Designing a nanobody against Replication factor A protein 3

A protein surface that mixes oily and charged side chains poses a chemical problem: a binder must shield the oily ones from water without stranding the charged ones away from it. Here the surface belongs to Replication factor A protein 3 from Sistotremastrum, and the sequence may cover just one domain. The binder is a nanobody, with three variable loops, CDR1 to CDR3, on a supporting framework.

Target: MATTATPVFPTDTRVTGDMLADFVGERVRIVGKVSQIDTQTASLRLGDNELVDLKLSEGVVITDSIIEVVGILEARRVLRVDRLLNMGEDEGVIEISDKTTRLMHKPQFANMFGSMYGDHPARYARAVRAETDEARSQS

Starting nanobody: QVQLQESGGGLVEAGGSLRLSCLGSGLISSFAVVGWFRQAPGKEREFVASIFINIPIINYADSVKGRFTISRDNAKNTVYLQMSSLKPEDTAVYYCAGMSYTGSSVWGQGTQVTVSS

Predicted structure:
């Protein structure tokens, strides 16, 4: 490893809306309801009701209101999409996806879900700090 | 509390196939995700495959993609791992595990898979 910045490998990390700030510059996977589709852009409403601006690449076709998108998070609320999965019309999928994602990010279980979710150092360190702060505030 | 039991392990020659089964003592639909893990002697337990119960997501470790297939049969309350094109490096004890949305997990006792060259 030759740099202070970790190379971005062709993997992605599932995240929820409240995690996005920690993943700017990373390749992420998010699920939400698409609301304003244009030829090169769309809006995606996540489970926390925040909107993410999607920059759509050629060959990305949206046919469903619930979608999963993968791409580089260029800013806290801007995603350059390179893959998309149409997931039907059931908004309940968003809630279940968010619950599943939060489970996958728990430190004790991160390794159970494979290399696509691998141990991202920044994410793991932040999760550990958050648990420590919460435990201290409750003791 | 749902308990998990693996079966289907054994000795097989390289290039062969085996199907592992993970049977729940109660409904496996009570889990958010069910997965397979393996541990070779002297190594840490590693992820193999997982299947999410309530969304259509399946994940595989890079070392098994294209060779292993995870599936479930709700009528039989069972999760399967179909292993094909087996290699000696696939030799391990294979564990089934289920994980709830609260983050608690249940592990089976494991089943030995041995791949001879």
């Amino acid at each position: 490893m030759a740099t202070t910045a970790t190379p971005v490998f062709p993997t992605d990390t599932r995240v929820t809306g409240d995690m996005l700030a920690d993943f700017v510059g990373e390749r992420v996977r998010i699920v939400g309801k698409v609301s304003q589709i244009d030829t090169q852009t769309a809006s995606l409403r996540l489970g926390d009701n925040e909107l993410v601006d999607l920059k759509l690449s050629e060959g990305v076709v949206i046919t469903d209101s619930i979608i999963e998108v993968v791409g580089i998070l260029e800013a806290r609320r801007v995603l350059r999409v390179d893959r998309l999965l149409n997931m039907g019309e059931d908004e309940g999928v968003i809630e279940i996806s968010d619950k599943t994602t939060r489970l996958m990010h728990k430190p004790q279980f991160a390794n159970m879900f494979g290399s696509m979710y691998g141990d991202h150092p920044a994410r793991y360190a932040r999760a550990v700090r958050a648990e420590t702060d919460e435990a201290r505030s409750q003791s | 509390q749902v308990q998990l039991q693996e079966s289907g392990g054994g000795l097989v020659e390289a290039g062969g196939s085996l199907r592992l089964s993970c049977l729940g003592s109660g409904l496996i639909s009570s889990f958010a995700v069910v997965g397979w893990f393996r541990q070779a002697p002297g190594k840490e337990r590693e992820f193999v495959a997982s299947i999410f119960i309530n969304i259509p997501i399946i994940n595989y470790a890079d070392s098994v993609k294209g060779r292993f297939t995870i599936s479930r049969d709700n009528a039989k309350n069972t999760v399967y791992l179909q292993m094909s094109s087996l290699k000696p490096e696939d030799t391990a004890v294979y564990y089934c595990a289920g994980m709830s949305y609260t983050g608690s997990s249940v592990w089976g006792q494991g089943t030995q898979v041995t791949v001879s060259s």

All structures and binding outcomes here are computed, and none has been measured. Residues are numbered sequentially along each chain, without an antibody numbering scheme. Each step mutates the current lead, the best design so far. At first that is the starting nanobody, which has no reliably modelled position on the target.

1. Would you expect changing the binder's serine 104 to tryptophan to destabilise the complex? No, predicted stability stays about the same. This CDR3 mutation swaps a small hydroxyl for a large aromatic ring, but neither version settles into a dependable pose, so no contacts can be compared. Ser104 stays.

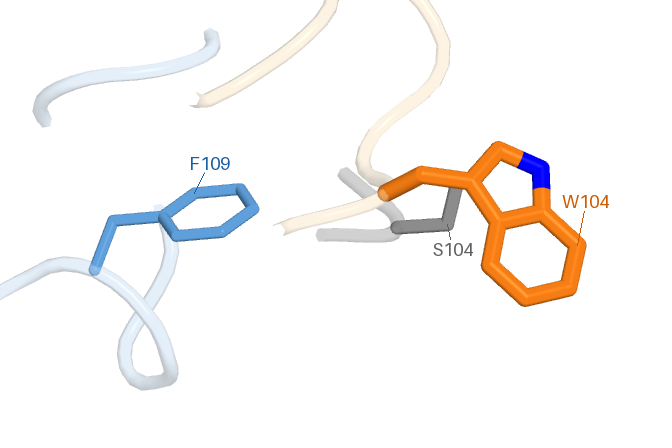
Serine 104 to tryptophan is shown with target Phe109, the old side chain in gray, the new in orange and the target in blue. These views use one predicted model apiece and draw its polar contacts as dashes; some don't hold up in repeat predictions, and the text doesn't count them.

2. How would binding shift if the binder took on tyrosine 101 to asparagine, also in CDR3? It would likely weaken. A broad ring gives way to a short polar amide, perhaps losing useful surface, though the placement of both designs is too uncertain to tell. Tyr101 stays.

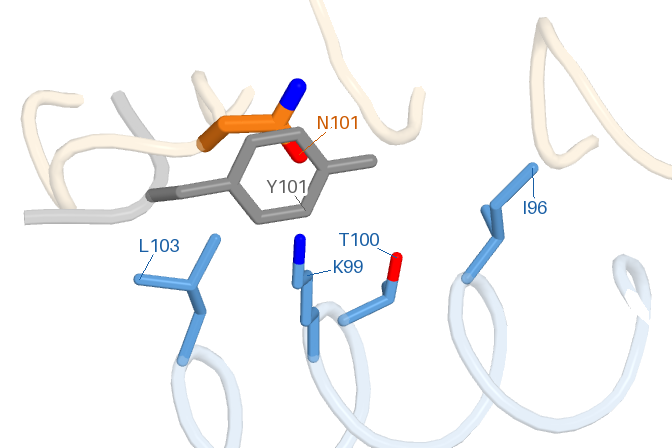
Tyrosine 101 to asparagine is shown with target Ile96, Lys99, Thr100 and Leu103.

3. Should phenylalanine 52 to tyrosine, together with isoleucine 55 to phenylalanine, be avoided? Yes, predicted binding drops. Both mutations enlarge CDR2 side chains, one by a hydroxyl and the other by a ring. No trustworthy interface emerges to show which matters, and the pair is discarded.

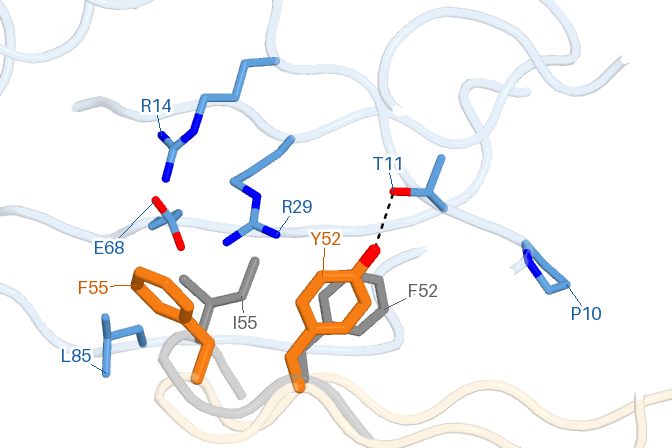
Phenylalanine 52 to tyrosine and isoleucine 55 to phenylalanine appear with target Pro10, Thr11, Arg14 and Arg29, the old binder laid onto the new pose.

4. What would you expect tyrosine 101 to proline to do to the strength of binding, if anything? Probably weaken it. Proline removes the aromatic ring and restricts the CDR3 backbone. Either could matter, but the models offer no firm contacts to judge by, and the current lead stands.

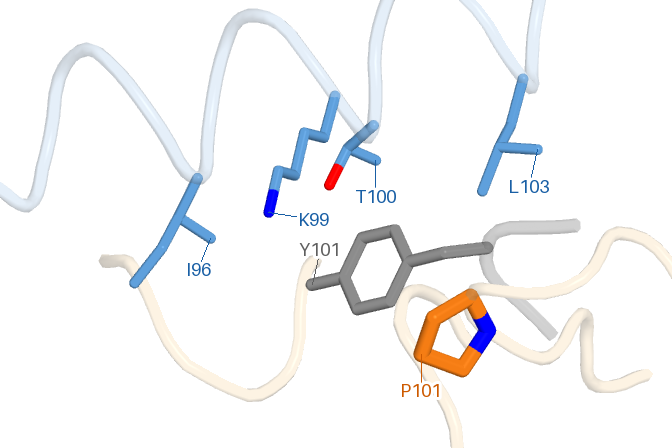
Tyrosine 101 to proline is shown with target Ile96, Lys99, Thr100 and Leu103.

5. Would you expect serine 100 to tyrosine, plus tyrosine 101 to glutamine, to destabilise the complex? Yes, it is likely destabilised. In effect the ring moves one place along CDR3, leaving an amide behind. The pose remains unresolved, so the cause is unclear, and neither mutation is kept.

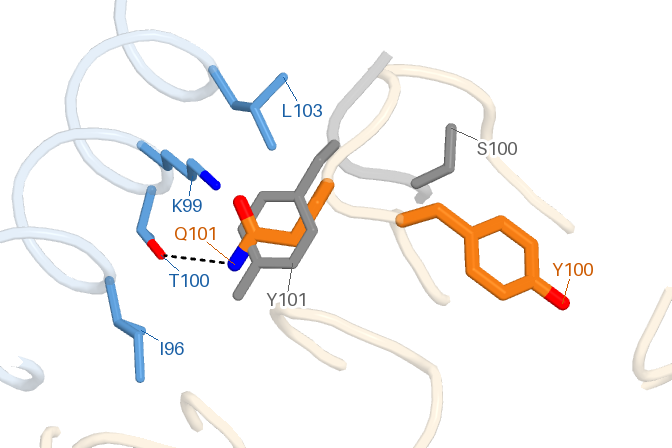
Serine 100 to tyrosine and tyrosine 101 to glutamine appear with target Ile96, Lys99, Thr100 and Leu103.

6. How would binding shift with serine 50 to arginine and phenylalanine 52 to proline? It would probably fall. CDR2 gains a long, positively charged side chain and a backbone constraint while losing an aromatic ring. Without a credible docking position, these effects cannot be separated. Both are set aside.

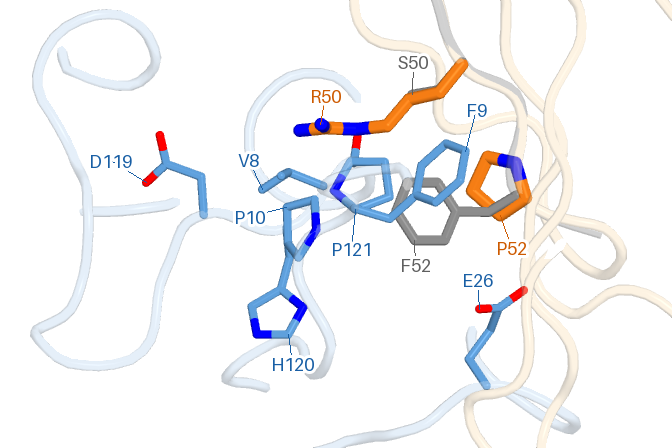
Serine 50 to arginine and phenylalanine 52 to proline appear with target Phe9, Pro10, Glu26 and Asp119, the old binder laid onto the new pose.

7. Should tyrosine 101 to histidine be avoided? Yes, binding is predicted to drop. Histidine keeps a flat ring in CDR3, but a smaller and more polar one. Contacts remain undefined, although the result suggests that not just any ring will do. Tyr101 is retained.

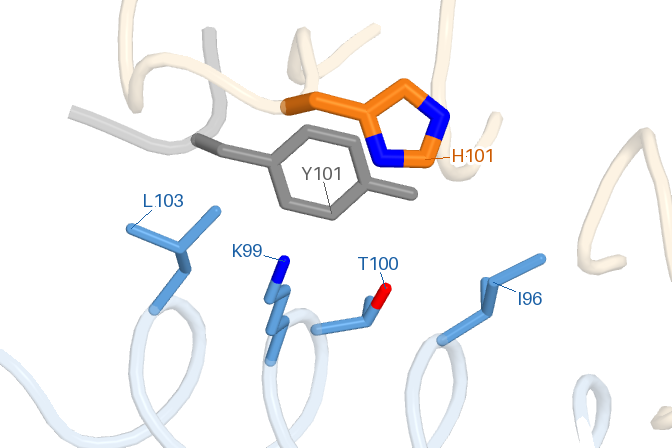
Tyrosine 101 to histidine is shown with target Ile96, Lys99, Thr100 and Leu103.

8. What would you expect isoleucine 55 to leucine to do to binding? Probably strengthen it. A well-defined pose now appears, with Leu55 of CDR2 resting against the target's helical Ile96, Ser97 and Thr100. The two side chains are equally large and similarly oily, but leucine branches farther from the backbone, which may fit this helix better. This design becomes the current lead.

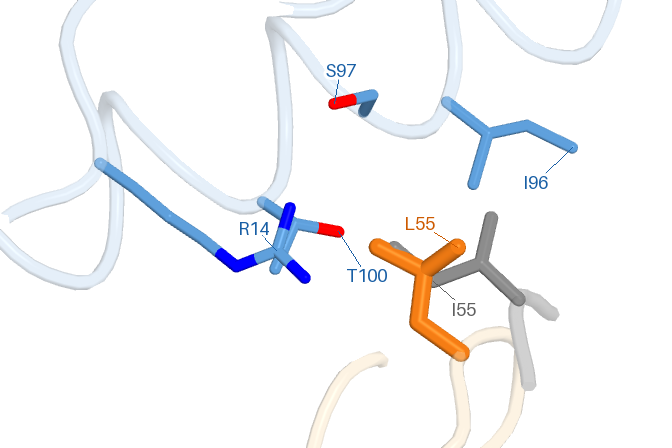
Isoleucine 55 to leucine is shown with target Arg14, Ile96, Ser97 and Thr100.

9. Would you expect phenylalanine 52 to tyrosine, with serine 100 to aspartate, to destabilise the complex? Yes, the predicted loss is large. In the current lead, Phe52 lies against the target's Thr100, Met104 and Phe113, while the binder's Ser100 only grazes target Leu103. The variant has no settled pose. A hydroxyl may be unwelcome on that largely oily patch, but this step cannot separate it from the new charge. The pair is rejected.

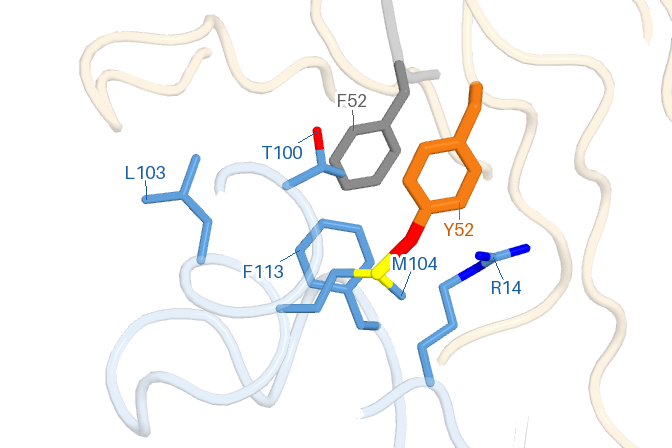
Phenylalanine 52 to tyrosine is shown with target Arg14, Thr100, Leu103, Met104 and Phe113.

10. How would binding shift if the current lead, now carrying Leu55, took on tyrosine 101 to proline? It would likely weaken sharply. Tyr101 sits against the target's Lys99 and Thr100, where its ring can cover their carbon atoms. With proline the pose becomes uncertain, plausibly through lost packing or a distorted loop. Tyr101 stays.

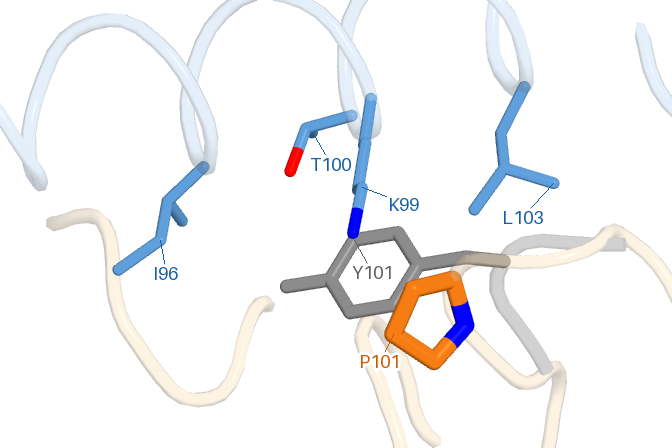
Tyrosine 101 to proline is shown with target Ile96, Lys99, Thr100 and Leu103.

11. Should glycine 35 to glutamate, combined with leucine 55 to serine, be avoided? Yes, predicted binding drops steeply. Gly35, in CDR1, has no consistent contact with the target, whereas Leu55 covers target Ile96, Ser97 and Thr100. The variant cannot be placed reliably. Serine may be too small and polar to supply that cover, or glutamate may crowd the binder itself. Neither is kept.

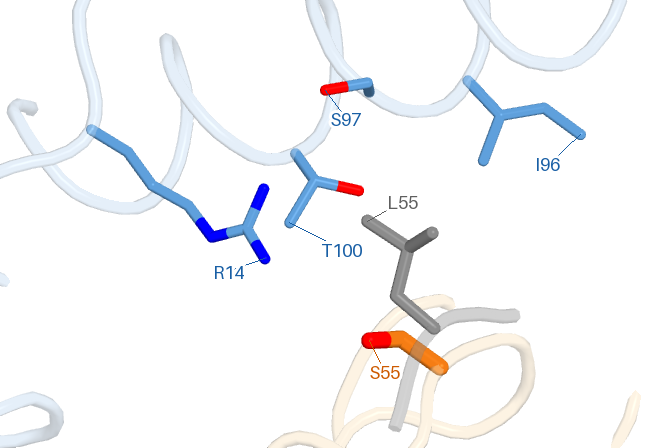
Leucine 55 to serine appears with target Arg14, Ile96, Ser97 and Thr100, the variant laid onto the earlier design's pose.

12. What would you expect serine 100 to glutamine and tyrosine 101 to aspartate to do to binding? Probably weaken it greatly. Aspartate might seem a natural partner for target Lys99, yet no stable pose results. Losing Tyr101's packing on target Lys99 and Thr100 is a plausible cause, though glutamine, replacing a serine that just brushes target Leu103, may contribute. The current lead is unchanged.

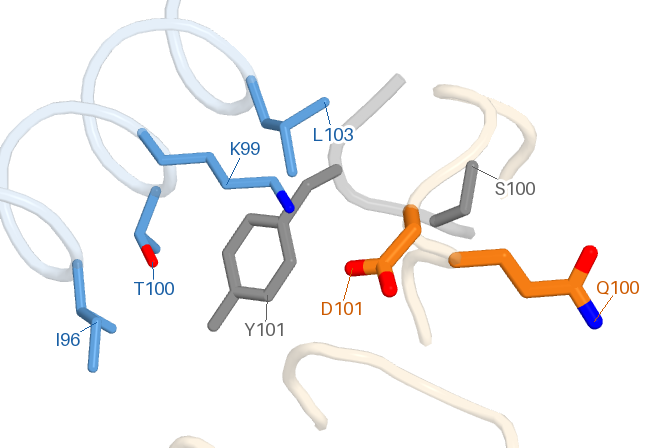
Serine 100 to glutamine and tyrosine 101 to aspartate appear with target Ile96, Lys99, Thr100 and Leu103.

13. Would you expect phenylalanine 52 to histidine, with serine 100 to asparagine, to destabilise the complex? Yes, it is likely much less stable. The modelled pose loses its definition. Histidine is presumably a poorer match than Phe52 for the target's greasy Met104 and Phe113, but the amide introduced near target Leu103 is not tested alone. Both are dropped.

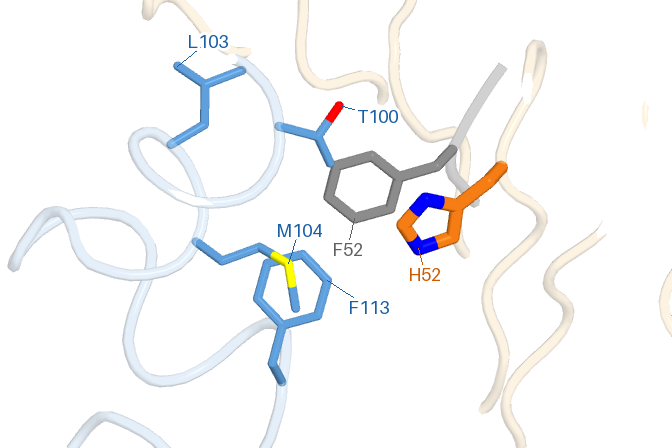
Phenylalanine 52 to histidine is shown with target Thr100, Leu103, Met104 and Phe113.

14. How would binding shift with asparagine 54 to glutamine and asparagine 59 to methionine, both in CDR2? It would probably not shift much. Gln54 leans on target Ile96, which Asn54 only skims. Met59 reaches target Met104 and Tyr117, whereas Asn59 has no lasting contact. The added contacts bring no clear predicted gain, for reasons the structures leave open, so the current lead stands.

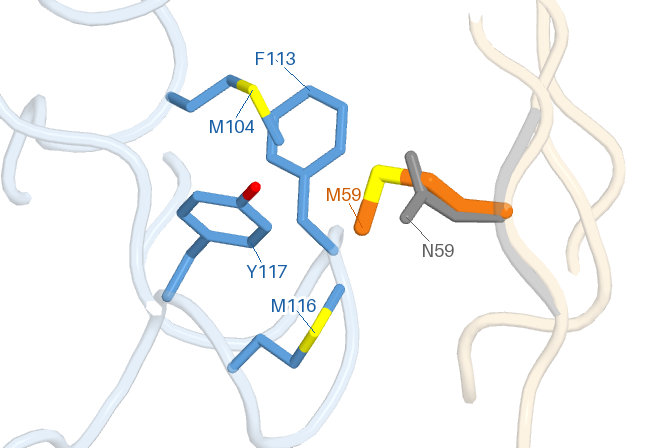
Asparagine 59 to methionine appears with target Met104, Phe113, Met116 and Tyr117, the old binder laid onto the new pose.

15. Should tyrosine 101 to leucine be avoided? Yes, binding is expected to drop. Leucine offers oily surface, but Tyr101's contacts with target Lys99 and Thr100 give way to an uncertain pose. Greasiness alone therefore seems insufficient, and tyrosine's flat shape or hydroxyl may matter. Tyr101 remains.

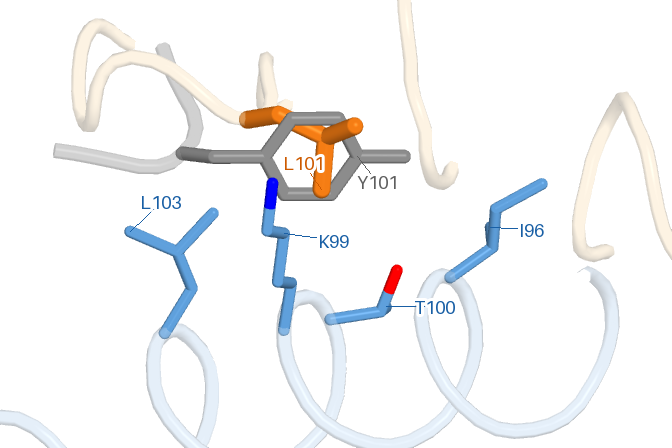
Tyrosine 101 to leucine is shown with target Ile96, Lys99, Thr100 and Leu103.

16. What would you expect phenylalanine 52 to leucine to do to binding? Probably weaken it. Leu52 still meets target Thr100, but no longer reaches Met104 or Phe113. Since this mutation is made alone, it is the clearest sign that the position needs phenylalanine's reach across the patch. Phe52 is kept.

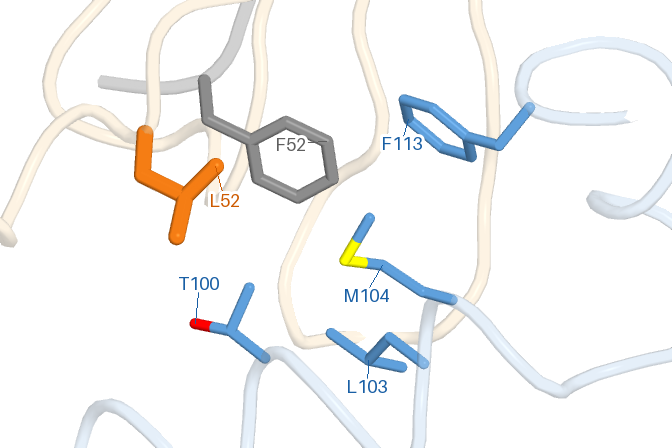
Phenylalanine 52 to leucine is shown with target Thr100, Leu103, Met104 and Phe113.

17. Would you expect asparagine 54 to glycine, with tyrosine 101 to tryptophan, to destabilise the complex? Yes, it is likely destabilised. Trp101 keeps the contacts with target Lys99 and Thr100 and adds Ile96, while Gly54 gives up asparagine's light touch on Ile96. The larger ring may fit awkwardly, or glycine may loosen CDR2, but the contacts do not decide it. Neither mutation is carried forward.

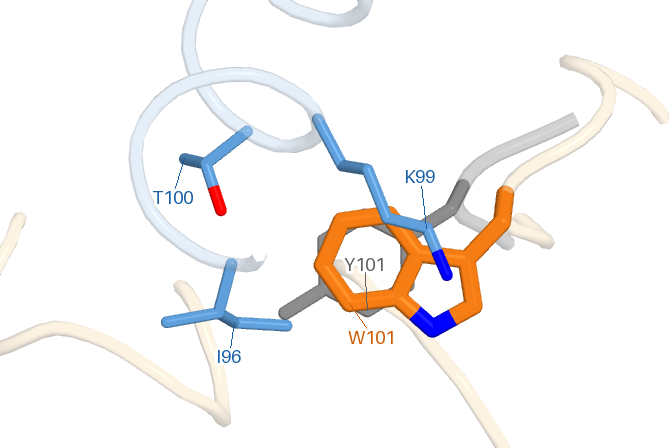
Tyrosine 101 to tryptophan is shown with target Ile96, Lys99 and Thr100.

18. How would binding shift with asparagine 54 to histidine and serine 100 to aspartate? It would probably strengthen greatly. His54 packs against target Ile96, which asparagine merely brushes, while Asp100, like serine, hardly meets target Leu103. Elsewhere, the binder's Phe37, Phe47 and Ser50 gain contact with target Phe113, suggesting that the whole nanobody seats more snugly. Neither mutation can take sole credit, and both are kept. Aspartate's presence here also points to Tyr52 as the likelier trouble in step 9.

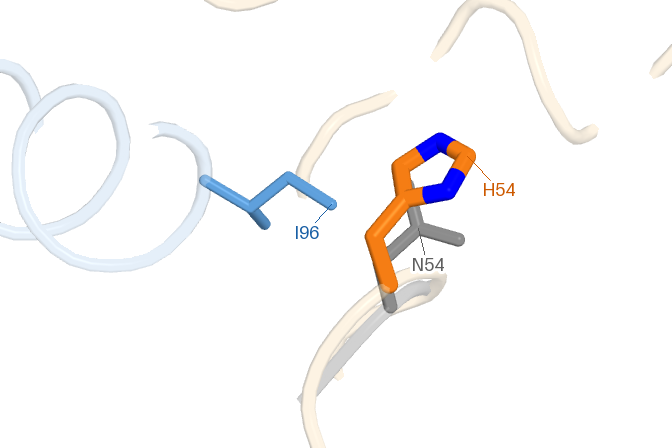
Asparagine 54 to histidine is shown with target Ile96.

The design from step 18 is the best overall. It carries isoleucine 55 to leucine, asparagine 54 to histidine and serine 100 to aspartate. Its interface is confidently modelled, and its predicted binding is far better than the starting nanobody's.

Final nanobody: QVQLQESGGGLVEAGGSLRLSCLGSGLISSFAVVGWFRQAPGKEREFVASIFIHLPIINYADSVKGRFTISRDNAKNTVYLQMSSLKPEDTAVYYCAGMDYTGSSVWGQGTQVTVSS

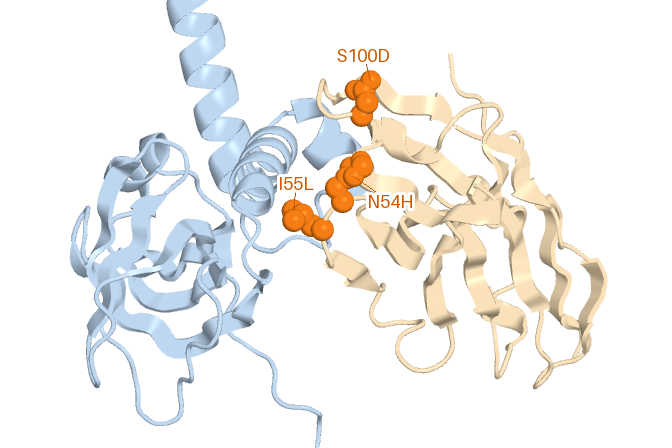
The whole final complex is shown with the target pale blue, the binder pale orange and the side chains that differ from the start as orange spheres.

What does this target want from a binder? The predictions favor oily and aromatic cover for its helices. Target Phe113 is surrounded by the binder's Val33, Phe37, Phe47, Ser50 and Met99. The framework takes part, with Phe37 and Trp107 against target Met112 and Phe47 against Met116. The binder's Met99 also spans target Leu103, Gln108, Phe109 and Met112, and Ser50 forms a hydrogen bond to target Tyr117. Most of these binder positions are never varied, so their importance is inferred from the model.

Among the binder positions tested, the predictions favor phenylalanine at 52, which finally lies against target Thr100, Met104, Phe109 and Tyr117. They favor leucine at 55, against target Ile96, Ser97 and Thr100, and tyrosine at 101, alongside target Lys99. Histidine at 54, on target Ile96, and aspartate at 100 are favored as a pair.

The predictions argue against shrinking Phe52 and against replacing Tyr101 with a smaller residue, whether polar or oily. More tentatively, since these mutations come only in pairs, they discourage polar replacements at 52 and 55 and tryptophan at 101. Extra contacts alone do not ensure better predicted binding, and the fit of each side chain appears to matter more than its bulk.